The surface covered by the binder was a largely helical face of small ribosomal subunit protein uS11 from Rubrobacter xylanophilus, where aromatic and methionine side chains lay among charged and polar ones. The binder was an antibody Fv, numbered here sequentially along each chain. All structures and effects on binding came from computational prediction, and none was measured in a laboratory.

Target sequence: MGRQRQQRSRGSRSRRRVRKNISTAVVHIKSSFNNTIISVTDQEGNVIAWESAGSMGFKGSRKSTPYAAQMTAESAANKAMEHGVKRVDIQVKGHGSGRDMAARTFQAMGIEVLSIKDVTGQPHNGCRPPKRRRG

Starting design: VH: EVQLLESGPGLVKPSQTLSLTCTVSGGSISNFYYQWSWIRQHPGKGLEWIGYIYVNGVTHYNPSLKSRVAMSVDTSKNQFSLTLSSVTAADTAVYYCARRSSGIIALDIWGQGTLVTVSS VL: DIQMTQSPSSLSASVGDRVTIACRASQSVYGFLNWYQQKPGKAPKLLIYAADDLHSGVPSRFSGSGSGTDFTLTISSVRPEDFATYFCQQGDVTTSTFGQGTKVDIK

The first trial, light-chain p.Phe32Leu, was predicted to lower affinity. The phenylalanine had rested against target Tyr67 and Met71, whereas the leucine variant could not be placed reliably on the target. Leucine is also hydrophobic, so the loss suggested a need for the size or flat face of the ring.

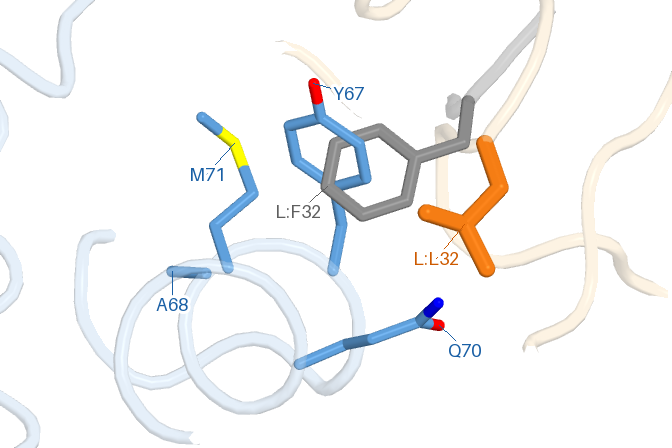
Light-chain p.Phe32Leu beside target Tyr67, Gln70 and Met71, with the old side chain gray, the new one orange and target residues blue. The close-ups each come from a single predicted structure, whose polar contacts are dashed; the text goes by what most predictions agree on, which may be fewer bonds.

With heavy-chain p.Ser102Gly + light-chain p.Phe32Leu in place, the binder plausibly bound worse in the model, and its position was again uncertain. Glycine lacks the hydroxyl through which Ser102 had hydrogen-bonded to target Glu74. Since the leucine had been unfavorable alone, however, the cost of losing that bond could not be judged.

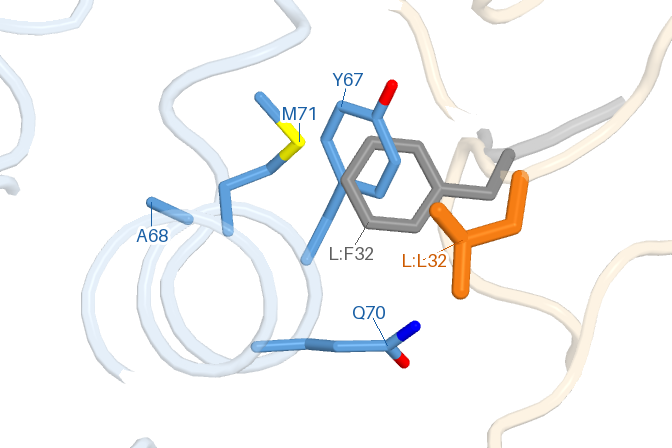
Light-chain p.Phe32Leu near target Tyr67, Gln70 and Met71, with the variant laid onto the earlier pose.

With heavy-chain p.Arg100Ile, the binder was expected to bind less avidly. Arg100, in CDR-H3, had formed a salt bridge with target Glu74, and no dependable complex emerged without it. Isoleucine offers neither charge nor a side-chain hydrogen-bond donor, so the carboxylate had probably lost an important partner.

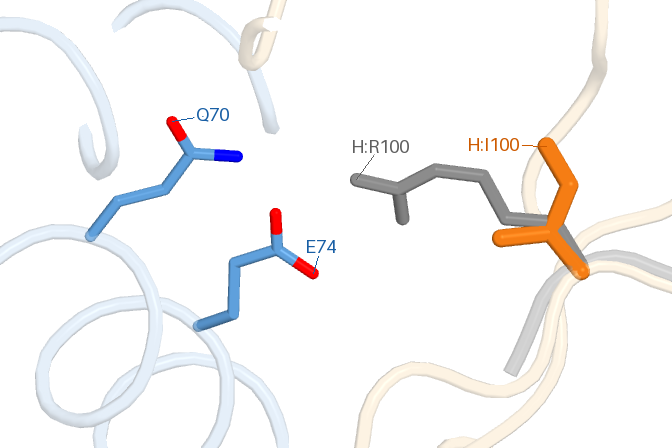
Heavy-chain p.Arg100Ile near target Gln70 and Glu74, with the variant laid onto the earlier pose.

The variant heavy-chain p.Val58Arg + light-chain p.Tyr30Trp was classed as affinity-lowering in the predictions. Val58 had lain against target Met109 and Gly110, and Tyr30 against target Pro66. Both swaps added bulk, and the arginine brought charge to a nonpolar contact. Either might have spoiled the fit, but the docking was too uncertain to show which.

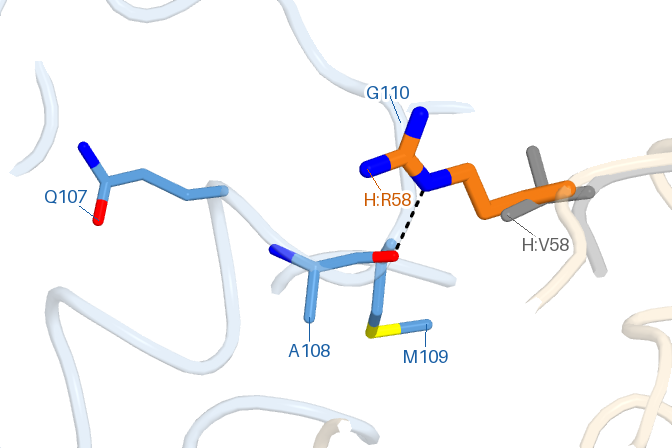
Heavy-chain p.Val58Arg beside target Ala108, Met109 and Gly110.

Carrying heavy-chain p.Phe32Trp + p.Arg100Ser, the binder was modelled as binding worse. Phe32, in CDR-H1, had touched target Asn78 and Glu82, with a backbone hydrogen bond to the former. The variant had no well-defined binding mode. Removal of the bridge to target Glu74 could have sufficed to explain this, leaving the tryptophan's effect unknown.

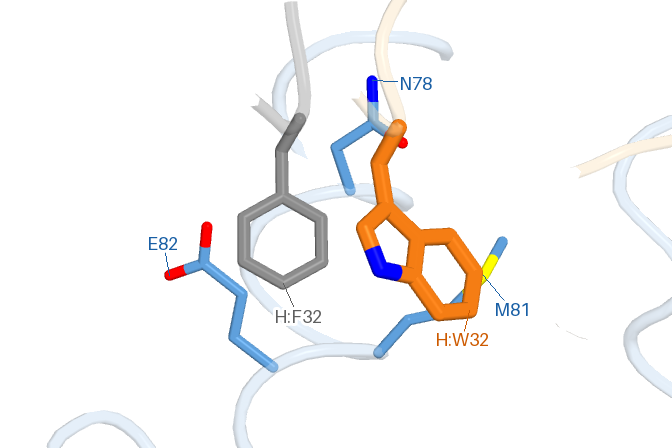
Heavy-chain p.Phe32Trp beside target Asn78, Met81 and Glu82.

Heavy-chain p.Ile104Val + p.Ile105Pro gave a binder expected to hold the target less avidly. Ile104 had only grazed target Tyr67 and Met71, while Ile105 had sat firmly against both and against Gln70. No trustworthy arrangement was found after the swaps. Proline, which shortens the side chain's reach and constrains the backbone, was the likelier cause, although it was not tested alone.

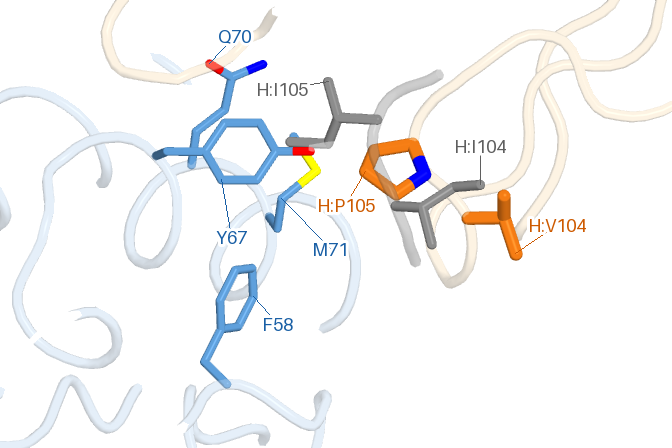
Heavy-chain p.Ile104Val + p.Ile105Pro beside target Tyr67, Gln70 and Met71.

Light-chain p.Asp53Gln was predicted to enhance affinity, and this variant replaced the starting sequence as the working design. Neither residue at this CDR-L2 position made a lasting contact with the target, so the contacts did not explain the gain. Removing a negative charge next to light-chain Asp52 may have acted indirectly on the loop.

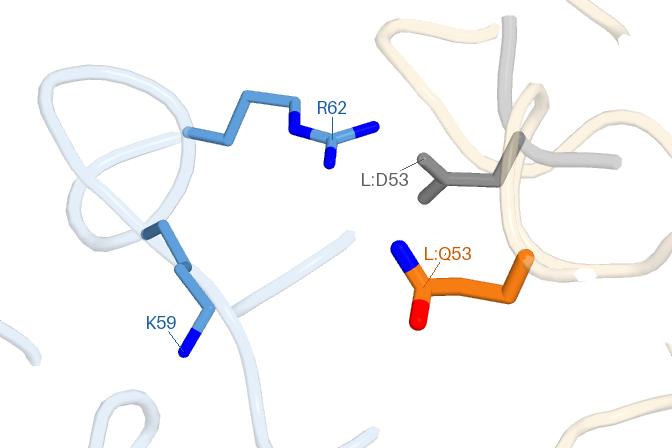
Light-chain p.Asp53Gln with target Lys59 and Arg62.

With heavy-chain p.Phe32Tyr + p.Tyr54Phe added, the binder plausibly bound better in the model, and both swaps entered the working design. Tyr32 kept the backbone hydrogen bond to target Asn78 and the packing against Asn78, Met81 and Glu82, while Phe54 stayed on target Met109. Elsewhere, light-chain Tyr30 reached target Met101 and light-chain Thr94 reached target Ala108, as light-chain Val93 left target Thr105. A hydroxyl had been added in fairly polar surroundings and removed beside a methionine. This was chemically reasonable, but neither swap could be credited separately.

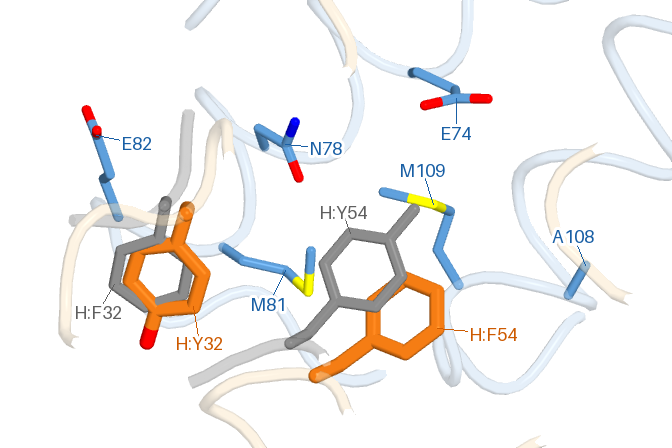
Heavy-chain p.Phe32Tyr + p.Tyr54Phe with target Asn78, Met81, Glu82 and Met109.

With heavy-chain p.Ile105Gln, the binder was expected to bind less avidly than the working design. The glutamine formed hydrogen bonds to target Gln70 and Glu74 and still touched Met71, but it gave up the isoleucine's packing against Tyr67. Backbone hydrogen bonds from heavy-chain Ile104 to target Tyr67 and from heavy-chain Tyr32 to target Asn78 also disappeared. The new polar contacts apparently did not repay the loss of hydrophobic fit and of these bonds.

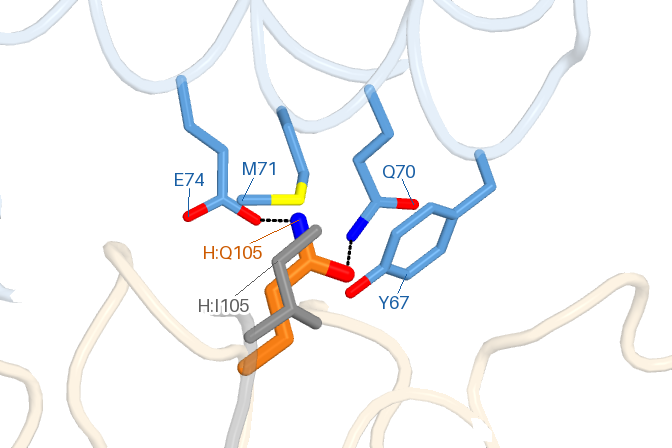
Heavy-chain p.Ile105Gln among target Tyr67, Gln70, Met71 and Glu74.

The variant heavy-chain p.Tyr33Asp + light-chain p.Gly31Leu was computed to be affinity-enhancing and became the working design. Gly31 had scarcely met target Tyr67, whereas the leucine packed against it. Tyr33 had only brushed target Asn78, and the aspartate lay close to target Glu82, where like charges would be expected to repel. The added hydrophobic contact was the more natural explanation, although the two swaps were not separated.

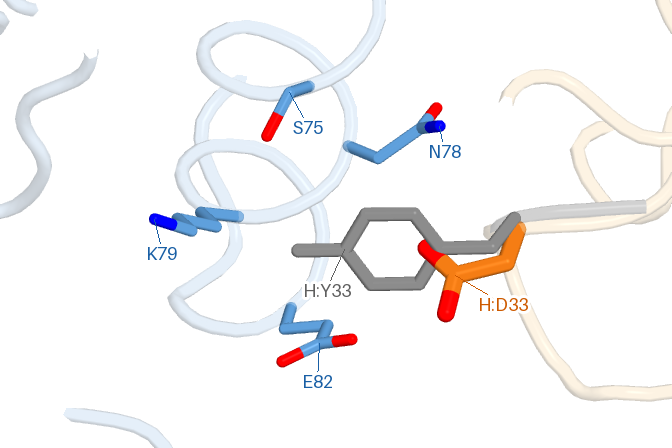
Heavy-chain p.Tyr33Asp near target Asn78, Lys79 and Glu82.

With heavy-chain p.Ile105Pro + light-chain p.Asp92Tyr in place, the binder was modelled as binding far worse and could not be docked with confidence. Ile105 had packed against target Tyr67, Gln70 and Met71, and Asp92, in CDR-L3, had formed a salt bridge with target Arg104. The swaps thus disturbed a hydrophobic contact and a charge pair at once, and either or both could have caused the decline.

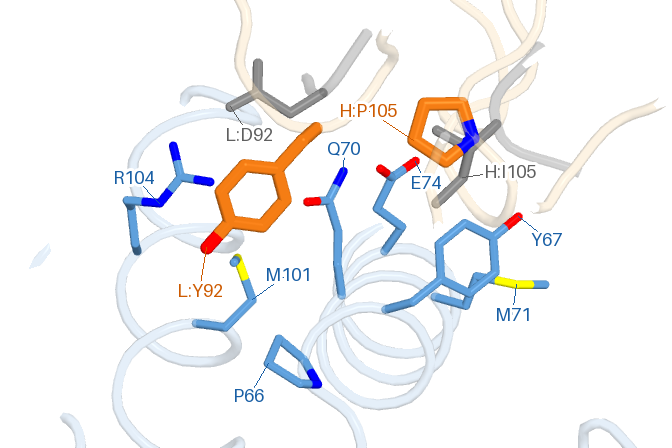
Heavy-chain p.Ile105Pro + light-chain p.Asp92Tyr near target Tyr67, Gln70, Met71 and Arg104, with the variant laid onto the earlier pose.

With light-chain p.Val93Ala, the binder was expected to bind much as before, and the working design was left unchanged. The valine had rested on target Ala108, while the alanine made only glancing contact with target Gln70, Glu74, Ala108 and Met109. The valine's extra methyl groups therefore seemed to contribute little.

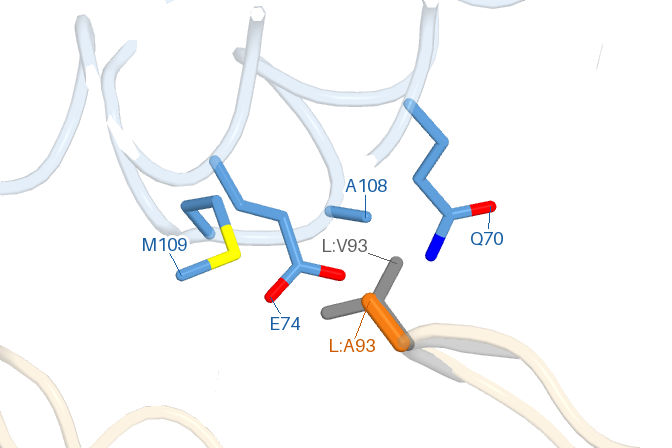
Light-chain p.Val93Ala near target Gln70, Glu74, Ala108 and Met109.

Heavy-chain p.Ser30Tyr + p.Arg100Lys was predicted to lower affinity sharply. Position 30 had no persistent target contact before or after. Lysine preserved the positive charge at position 100, yet it did not hold target Glu74, and heavy-chain Ser102 lost a hydrogen bond to target Asn78. New contacts from heavy-chain Asp33 to target Asn78 and heavy-chain Val58 to target Met109 did not compensate. Arginine's longer reach and forked guanidinium group probably mattered beyond charge alone, though an effect of the tyrosine could not be excluded.

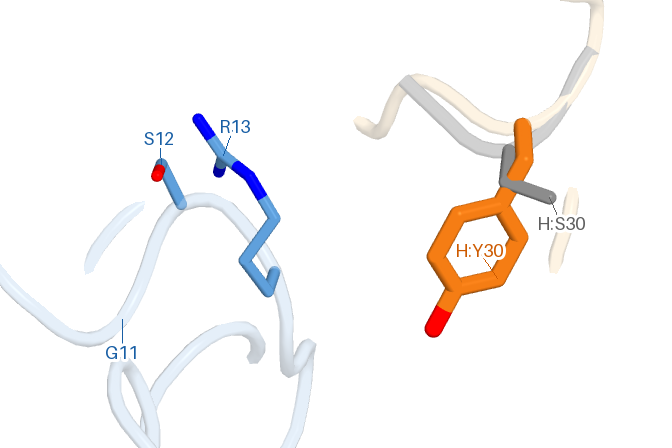
Heavy-chain p.Ser30Tyr with target Gly11, Ser12 and Arg13.

Bearing heavy-chain p.Asn56Asp + light-chain p.Asp92Tyr, the binder plausibly bound far worse in the model, with no settled position on the target. Asn56 had hydrogen-bonded to the backbone of target Met109, and aspartate cannot donate such a bond as an amide can. The tyrosine again removed the acidic partner of target Arg104. Its presence in another steep decline cast suspicion on it without isolating its effect.

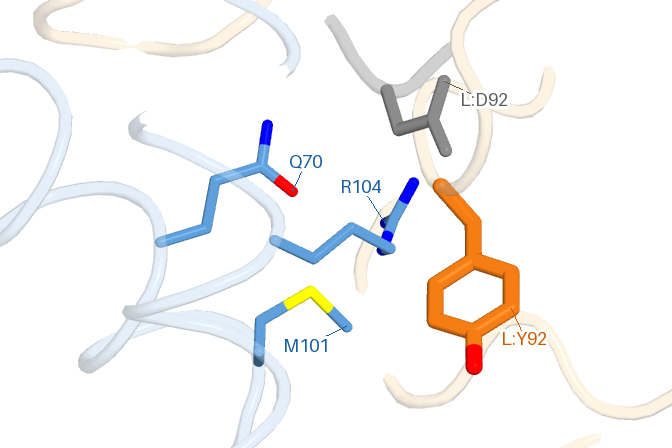
Light-chain p.Asp92Tyr near target Gln70, Met101 and Arg104, with the variant laid onto the earlier pose.

With heavy-chain p.Tyr32Asn + p.Arg100His, the binder was expected to bind far less avidly, and the modelled complex was unreliable. Asparagine lacks the ring that had spanned target Asn78, Met81 and Glu82. Histidine, shorter than arginine and mostly neutral, was unlikely to sustain the bridge to target Glu74. The result agreed with earlier swaps at position 100, but the asparagine's share remained unknown.

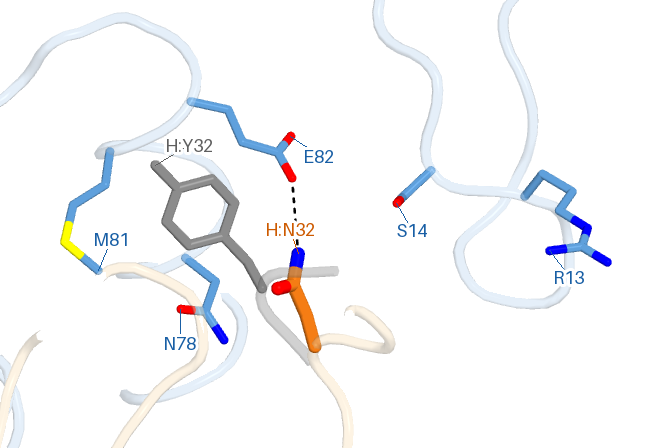
Heavy-chain p.Tyr32Asn near target Asn78, Met81 and Glu82.

The variant heavy-chain p.Phe54Leu + light-chain p.Asp52Glu was classed as roughly affinity-preserving in the predictions and was not carried forward. Leucine still lay against target Met109, and glutamate kept the aspartate's salt bridge with target Arg62, although light-chain Thr94 lost contact with target Ala108. Both sites seemed to tolerate a different shape when the chemistry was conserved, unless opposing effects had cancelled.

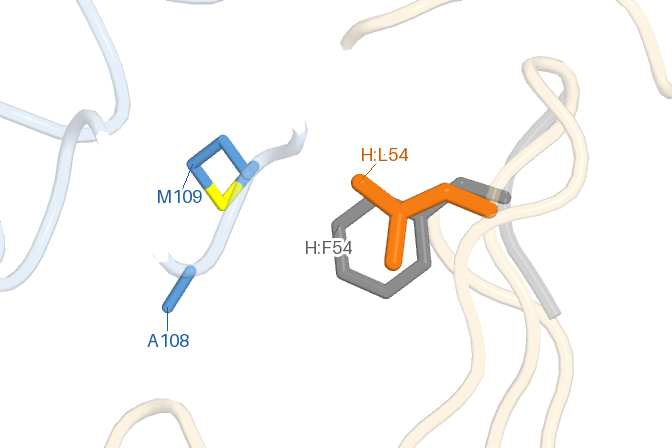
Heavy-chain p.Phe54Leu beside target Ala108 and Met109.

With heavy-chain p.Arg100Asn + light-chain p.Leu31Gly in place, the binder was modelled as binding far worse, and no credible docking was obtained. Asparagine could not form the salt bridge to target Glu74, and the return to glycine removed the side chain lying on target Tyr67. Earlier designs had docked with Gly31, which pointed toward the arginine as the more serious loss.

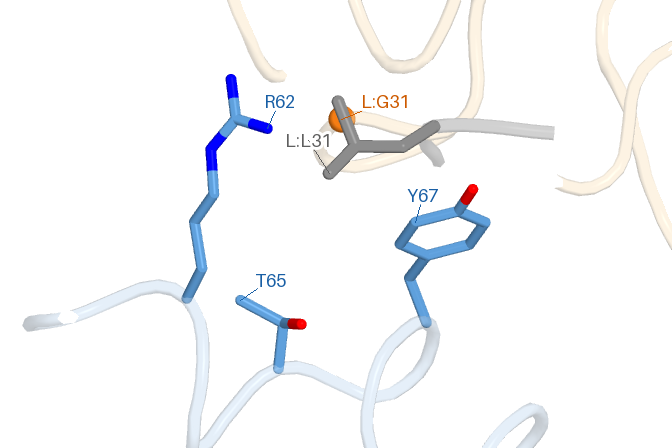
Light-chain p.Leu31Gly near target Arg62, Thr65 and Tyr67.

The best design overall therefore carried heavy-chain p.Phe32Tyr + p.Tyr33Asp + p.Tyr54Phe and light-chain p.Gly31Leu + p.Asp53Gln. It was predicted to bind far better than the starting design, with a confidently modelled interface.

Final design: VH: EVQLLESGPGLVKPSQTLSLTCTVSGGSISNYDYQWSWIRQHPGKGLEWIGYIFVNGVTHYNPSLKSRVAMSVDTSKNQFSLTLSSVTAADTAVYYCARRSSGIIALDIWGQGTLVTVSS VL: DIQMTQSPSSLSASVGDRVTIACRASQSVYLFLNWYQQKPGKAPKLLIYAADQLHSGVPSRFSGSGSGTDFTLTISSVRPEDFATYFCQQGDVTTSTFGQGTKVDIK

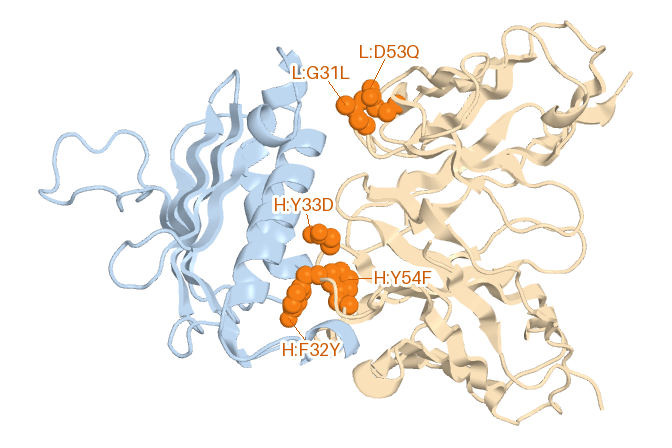
The whole final complex, with the target pale blue, the binder pale orange and side chains that differ from the start shown as orange spheres.

Taken together, the predictions favored hydrophobic cover over target Tyr67 and its neighbors Gln70 and Met71. Single swaps supported an aromatic ring at light-chain 32 and the branched, nonpolar isoleucine at heavy-chain 105, while leucine at light-chain 31 extended the cover as part of a favorable pair. They also favored arginine at heavy-chain 100 opposite target Glu74, with heavy-chain Ser102 hydrogen-bonding alongside. Every variant lacking that arginine fared worse, including the one with lysine, although only isoleucine was tested alone.

Around this center, the favored design placed an aromatic residue at heavy-chain 32 across target Asn78, Met81 and Glu82, and a hydrophobic one at heavy-chain 54 on target Met109. Heavy-chain Asn56 and His60 hydrogen-bonded to the target backbone at Met109 and Ala108, and acidic residues at light-chain 52 and 92 met target Arg62 and Arg104. Support for these positions came from modelled contacts and paired swaps, and was less direct. Neutral glutamine was preferred to aspartate at light-chain 53, and light-chain 93 tolerated a smaller side chain. The predictions argued against replacing heavy-chain Arg100, reducing light-chain Phe32 to leucine, or exchanging the packing of heavy-chain Ile105 for polar contacts. More tentatively, they disfavored proline at heavy-chain 105, loss of the acid at light-chain 92, and added bulk at heavy-chain 58 together with light-chain 30.